Mutating a minibinder against a bacterial DUF4242 protein

This site on a bacterial DUF4242 domain-containing protein mixes oily leucine, isoleucine and methionine side chains with serines, amides and charges of both signs. A binder must cover the nonpolar surface without stranding polar groups away from water or a partner.

Target sequence: MGKYMIETPHAAVDCRLIINQLHSQGYLYNFEWGCADGVHCGWAIVEAESEEQARMIVPSIVRKDARVVRLLKFDVDEAGEIHPF

Starting design, a helical minibinder of 93 residues: NKKEKEEKFKLKMLKKELQLAANLFKKYIENPGDPEYLIFGAKVIISVLDEPAPKEIVKEARELLEKIKKKGYPKEVEELVKEADRKIDILLN

In silico complex, binder last:
Amino acid sequence: MGKYMIETPHAAVDCRLIINQLHSQGYLYNFEWGCADGVHCGWAIVEAESEEQARMIVPSIVRKDARVVRLLKFDVDEAGEIHPF
Amino acid sequence: NKKEKEEKFKLKMLKKELQLAANLFKKYIENPGDPEYLIFGAKVIISVLDEPAPKEIVKEARELLEKIKKKGYPKEVEELVKEADRKIDILLN
Repeated sequence: MGKYMIETPHAAVDCRLIINQLHSQGYLYNFEWGCADGVHCGWAIVEAESEEQARMIVPSIVRKDARVVRLLKFDVDEAGEIHPF
Repeated sequence: NKKEKEEKFKLKMLKKELQLAANLFKKYIENPGDPEYLIFGAKVIISVLDEPAPKEIVKEARELLEKIKKKGYPKEVEELVKEADRKIDILLN
């Protein structure tokens, strides 16, 4: 399992379809939207077994345009060495 | 195995998208005066087929579309129905 950031830029005309598809998939409420600022994009952080699995959460209409990025957290030890956790 | 889990999840997600289309087509059958349900459902089917869909998904999409073709649809939906038909035919050949 990993944690993934999903970014779904889309045309304004597709917004209704995307929201309905996310609702049908059960993922709508994982998403936050930029529409208030005129940015037609949705963002979510999800847990998935792979990037491919996370990408399948993206509605079909925008899946190829979505950016899916694996997320890490970092810690720093007393010697100043950076390590992911 | 991991490849098998990923394919199962892909199939699950695509089936849920087709379930949306099925629900929209049911709404049209119950209220035929509103072509918006057909337009929206046809767009869902077309979007599901925009990338290599598993044959099972393509066959389910065909079954949904054939129900609407049998029921009949207004002219304003005709281009979308034809587009869906062409994609299905290509993907099943």

Nothing here is measured at the bench: structures and outcomes alike are computed. Each trial mutates the working design, the best binder so far. Residues belong to the binder unless marked as the target's.

Trial 1 changes S to L at position 47 in helix 2, where serine rests against target S60 and I61. The mutant is predicted to bind worse. It has no reliable modelled placement, so contacts cannot explain the loss.

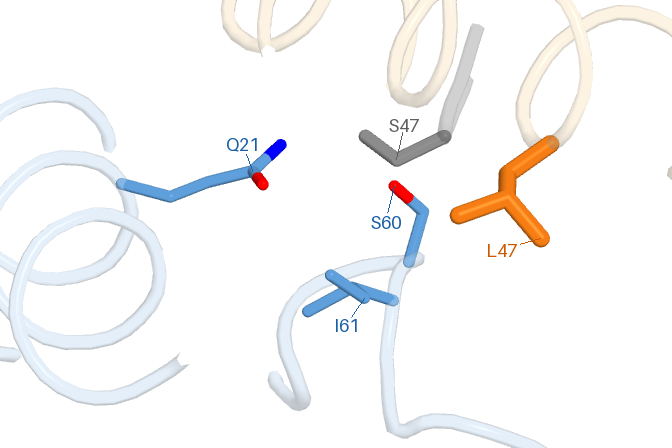
S to L at position 47, with the old side chain gray, the new one orange, and target Q21, S60 and I61 blue. In every panel, a dashed line is a polar contact in that particular model; the text follows the consensus of the predictions, so the two can differ.

Trial 2 changes V to L at neighbouring position 48, which only grazes target S60. Predicted binding is about the same, and valine stays. L48 hydrogen-bonds to target S60 through its backbone, while helix 1 loses bonds to target S24 and Q25, possibly an even trade.

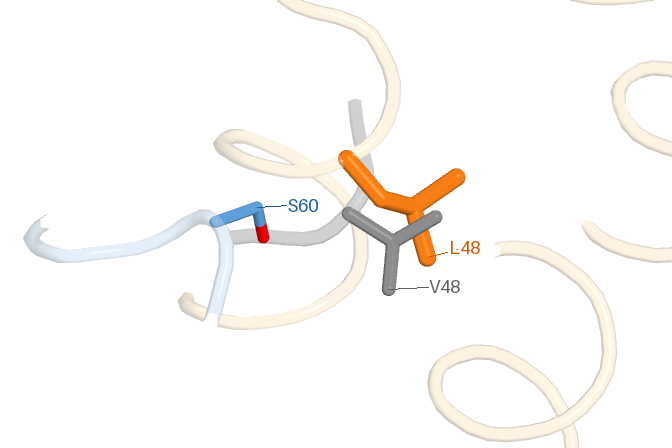
V to L at position 48, beside target S60.

Trial 3 changes E to D at position 17 in helix 1. The glutamate hydrogen-bonds to target Q21, Q25 and S60 and forms a salt bridge with target R63. The modelled interaction holds steady, and E17 remains. The shorter aspartate reaches only the glutamines, but a new salt bridge between K5 and target E49 may compensate.

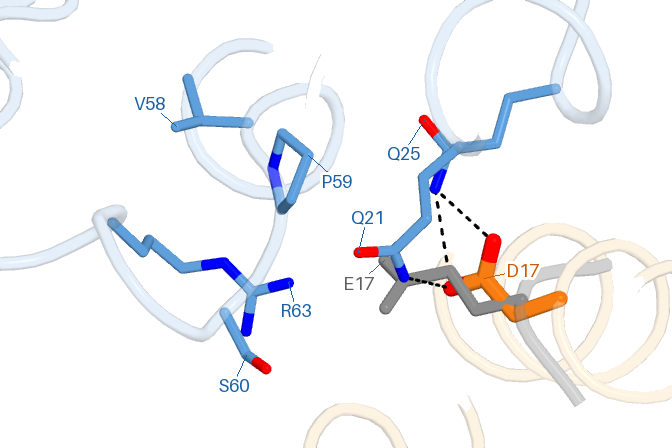
E to D at position 17, with target Q21, Q25, S60 and R63.

Trial 4 changes K to E at positions 5 and 67. K5 brushes target E49, while K67 in helix 3 has no lasting target contact. Predicted binding hardly moves, and neither mutation is kept. Neither glutamate engages the target, suggesting these charges matter little here.

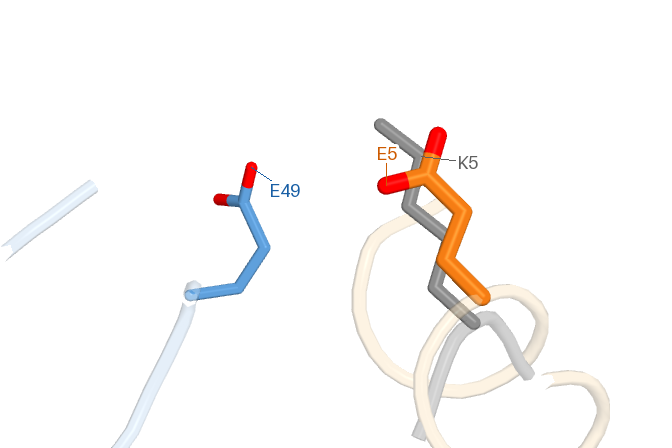
K to E at position 5, near target E49.

Trial 5 changes E to K at position 36 in helix 2, in marginal contact with target R16. The reversal is predicted to be neutral and is set aside. Lysine finds no steady partner, and there was probably little to lose.

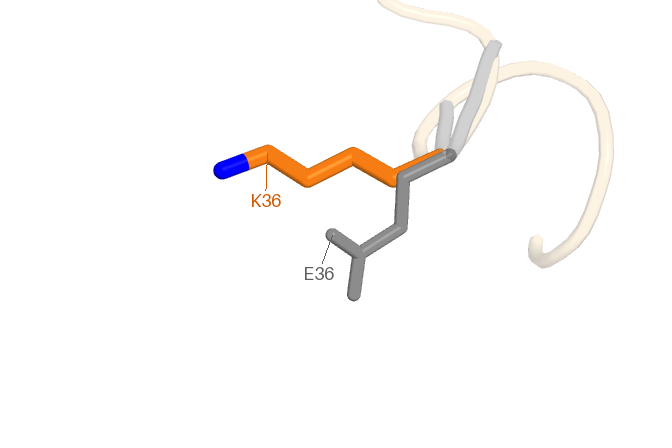
E to K at position 36, with the old binder overlaid on the new pose and no target residue close enough to draw.

Trial 6 changes K to L at position 16 in helix 1. The lysine lies against target S24 and Q25, with a backbone hydrogen bond to that serine. This mutation is predicted to improve binding and enters the working design. Leucine retains only the contact with target Q25. It may be cheaper to shield from water than a charged lysine, though the contacts alone do not explain the gain.

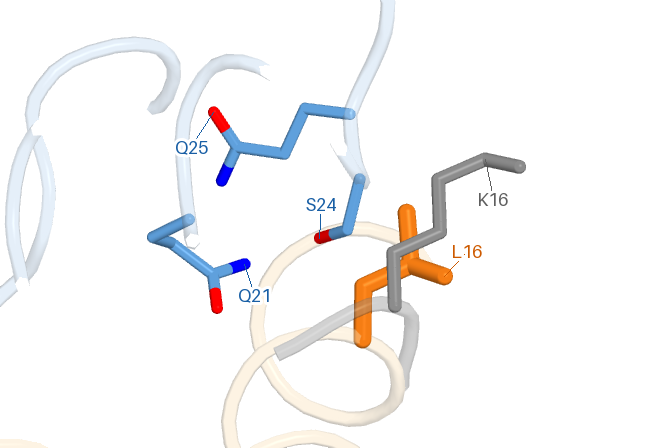
K to L at position 16, with target Q21, S24 and Q25.

Trial 7 combines F to V at position 9 with L to K at position 20, both in helix 1. F9 covers target Q53, M56 and I57, and L20 meets target N20 and Q21. The modelled interaction gets much weaker, with no dependable pose. Lost aromatic packing, the added charge or both could be responsible.

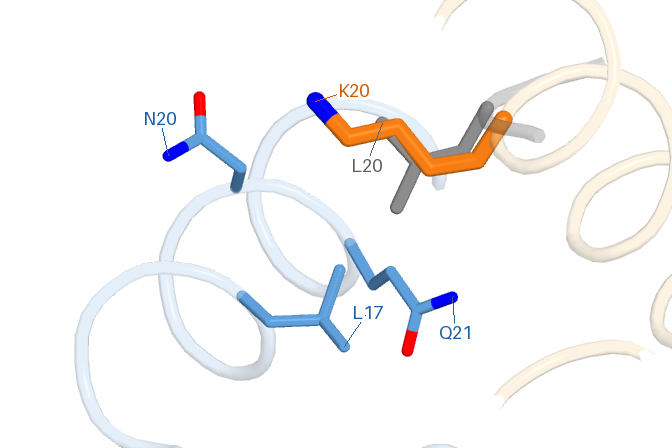
L to K at position 20, with target L17, N20 and Q21.

Trial 8 changes K to R at position 5 and E to H at position 6. K5 skims target E49, while E6 hydrogen-bonds to target S50 but sits near the like charge of target E52. The pair is predicted to bind better, and both mutations carry forward. R5 forms a salt bridge with target E49, and H6 leans on target E52. Replacing repulsion with attraction plausibly suits this acidic patch, though neither mutation is tested alone.

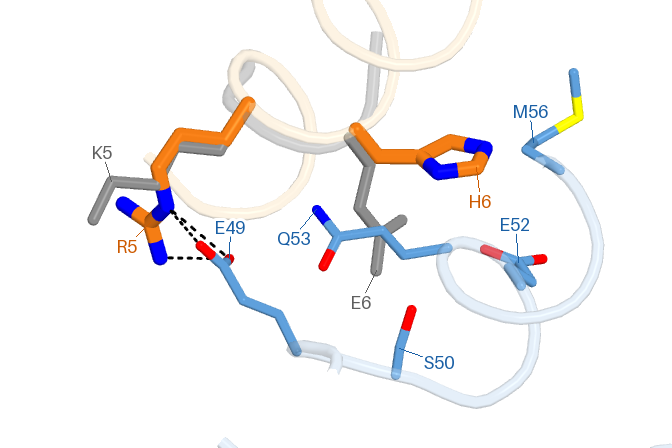
K to R at position 5 and E to H at position 6, with target E49, S50 and E52.

Trial 9 changes L to F at position 20, beside target N20 and Q21, and S to W at position 47, where serine now hydrogen-bonds to target S60 and touches target I61. Predicted binding is essentially unchanged, so the working design stands. F20 additionally reaches target L17 and S24, while W47 keeps serine's neighbours without its hydrogen bond. A gain and a loss may cancel.

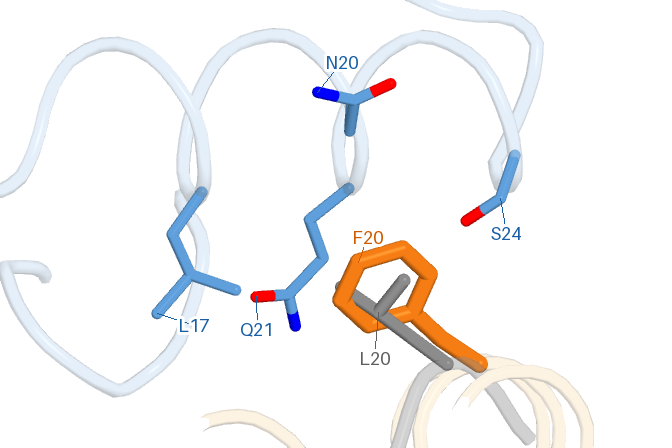
L to F at position 20, with target L17, N20, Q21 and S24.

Trial 10 changes S to M at position 47 alone, again against target S60 and I61. This is predicted to impair binding. Methionine touches both, but the hydrogen bonds from position 47 and the V48 backbone to target S60 disappear. A small hydroxyl probably suits this target loop better than nonpolar bulk.

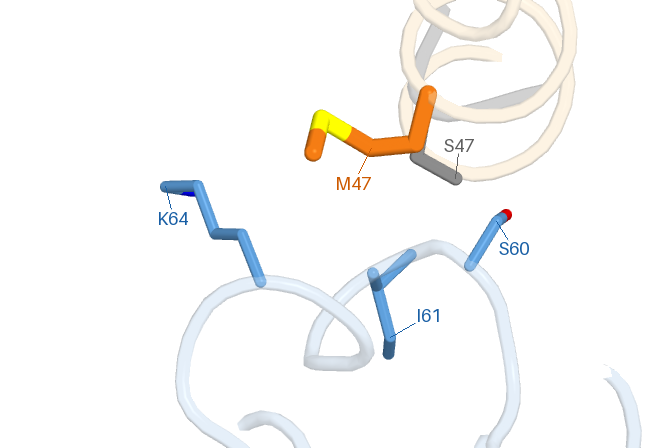
S to M at position 47, with target S60, I61 and K64.

Trial 11 pairs F to G at position 9, over target Q53, M56 and I57, with E to M at position 36, which currently forms a salt bridge with target R16. Predicted binding is far worse, and no trustworthy arrangement emerges. Glycine removes the ring and can loosen a helix, a plausible cause, although M36 may contribute.

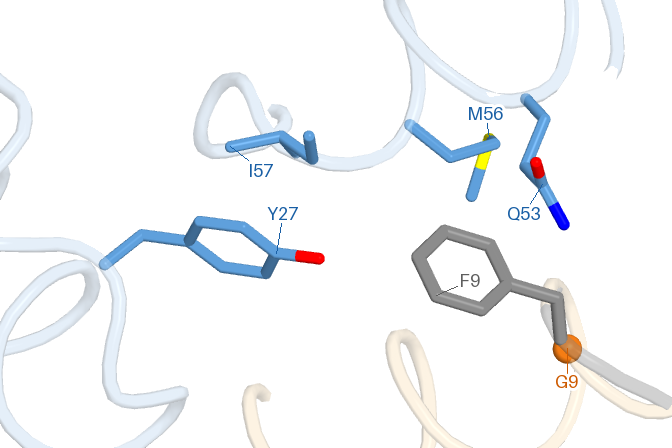
F to G at position 9, with target Y27, Q53, M56 and I57.

Trial 12 changes R to E at position 5, the partner of target E49, and F to Q at position 40 in helix 2, which rests on target L17. The modelled interaction is about as strong as before, and neither mutation is adopted. E5 loses the salt bridge and Q40 scarcely reaches the leucine. Both contacts therefore seem dispensable, hinting that position 6 matters more in trial 8.

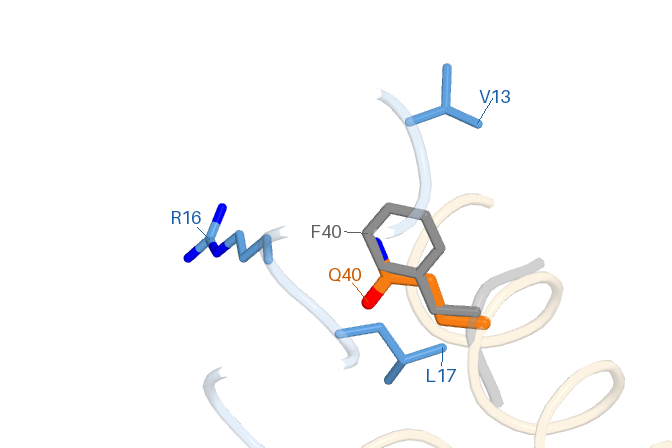
F to Q at position 40, with target V13, R16 and L17.

Trial 13 changes E to D at position 36, shortening the partner of target R16. Predicted binding stays level, and E36 is retained. The salt bridge vanishes while K2 gains contact with target E49, consistent with a minor role for that bridge.

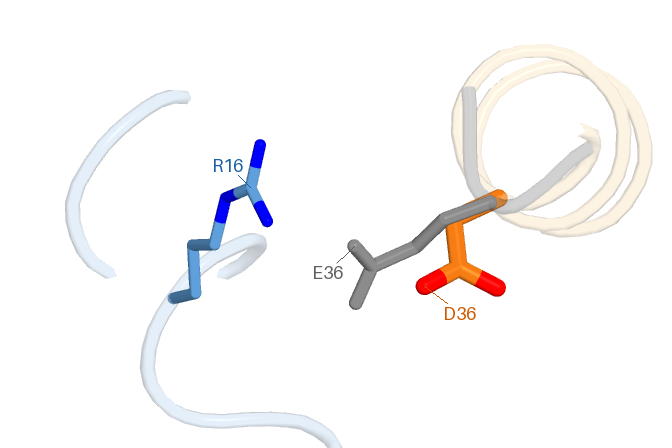
E to D at position 36, near target R16.

Trial 14 changes F to G at position 9 and L to E at position 14. Both original residues touch target M56, and F9 also meets target Q53 and I57. The mutant is predicted to bind far worse and cannot be placed with confidence. Stripping nonpolar cover from this patch is the likely cause, with each mutation's share unknown.

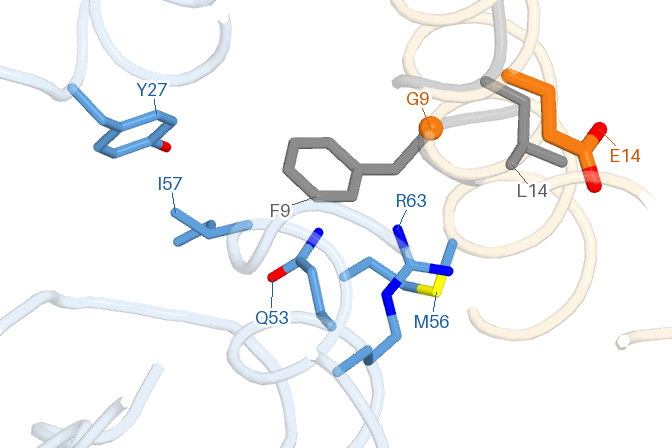
F to G at position 9 and L to E at position 14, with target Q53, M56, I57 and R63.

Trial 15 changes L to F at position 20, against target N20 and Q21, and V to T at position 48, whose backbone hydrogen-bonds to target S60. The modelled interaction gets much stronger, and both mutations are kept. Each new residue retains the same partners. Elsewhere, E17 gains a hydrogen bond to target Q21, K43 meets target I61, and S47 bonds to that isoleucine's backbone. The pair may seat the helices better, but the credit cannot be divided.

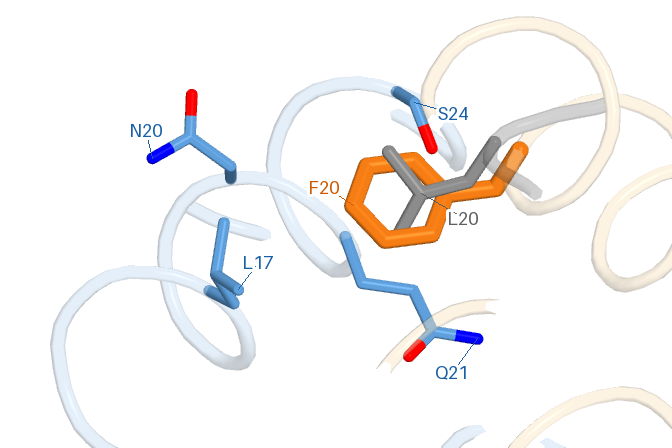
L to F at position 20, among target L17, N20, Q21 and S24.

Trial 16 changes M to Y at position 13, nestled against target Q25, Y27 and M56, and S to Q at position 47, hydrogen-bonded to target S60 and I61. Predicted binding falls sharply, leaving no credible pose to inspect. Either larger side chain might crowd its site.

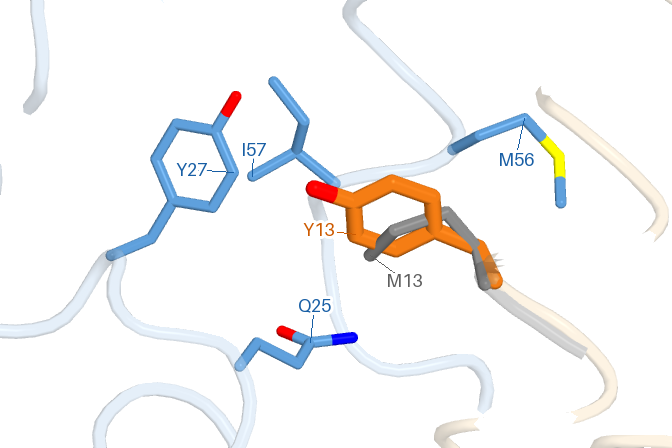
M to Y at position 13, with target Q25, Y27, M56 and I57.

The best design comes from trial 15 and carries R5, H6, L16, F20 and T48. It is predicted to bind far better than the start, with a confidently modelled interface.

Final sequence: NKKERHEKFKLKMLKLELQFAANLFKKYIENPGDPEYLIFGAKVIISTLDEPAPKEIVKEARELLEKIKKKGYPKEVEELVKEADRKIDILLN

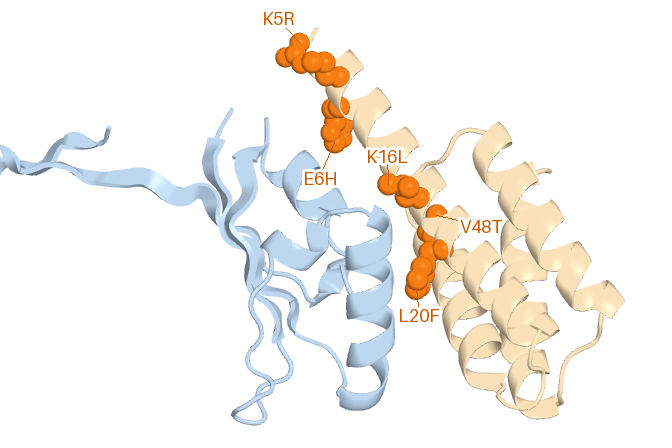
The final complex, with the target pale blue, the binder pale orange and the side chains that differ from the start as orange spheres.

The predictions favor a largely nonpolar face on helix 1: F9 over target M56 and I57, M13 against target Y27 and M56, and leucine over lysine at position 16. They favor F20 together with T48, and H6 with R5 beside the target's acidic E49 and E52. E17 supplies polar contacts to target Q21, S60 and R63, though aspartate is tolerated. On helix 2, position 47 appears to want a small hydrogen-bonding serine against the target loop at S60 and I61, whereas positions 36 and 40 seem forgiving. The changes to avoid are leucine or methionine at position 47 and, on the evidence of paired mutations only, shrinking F9 or enlarging positions 13 and 47 together.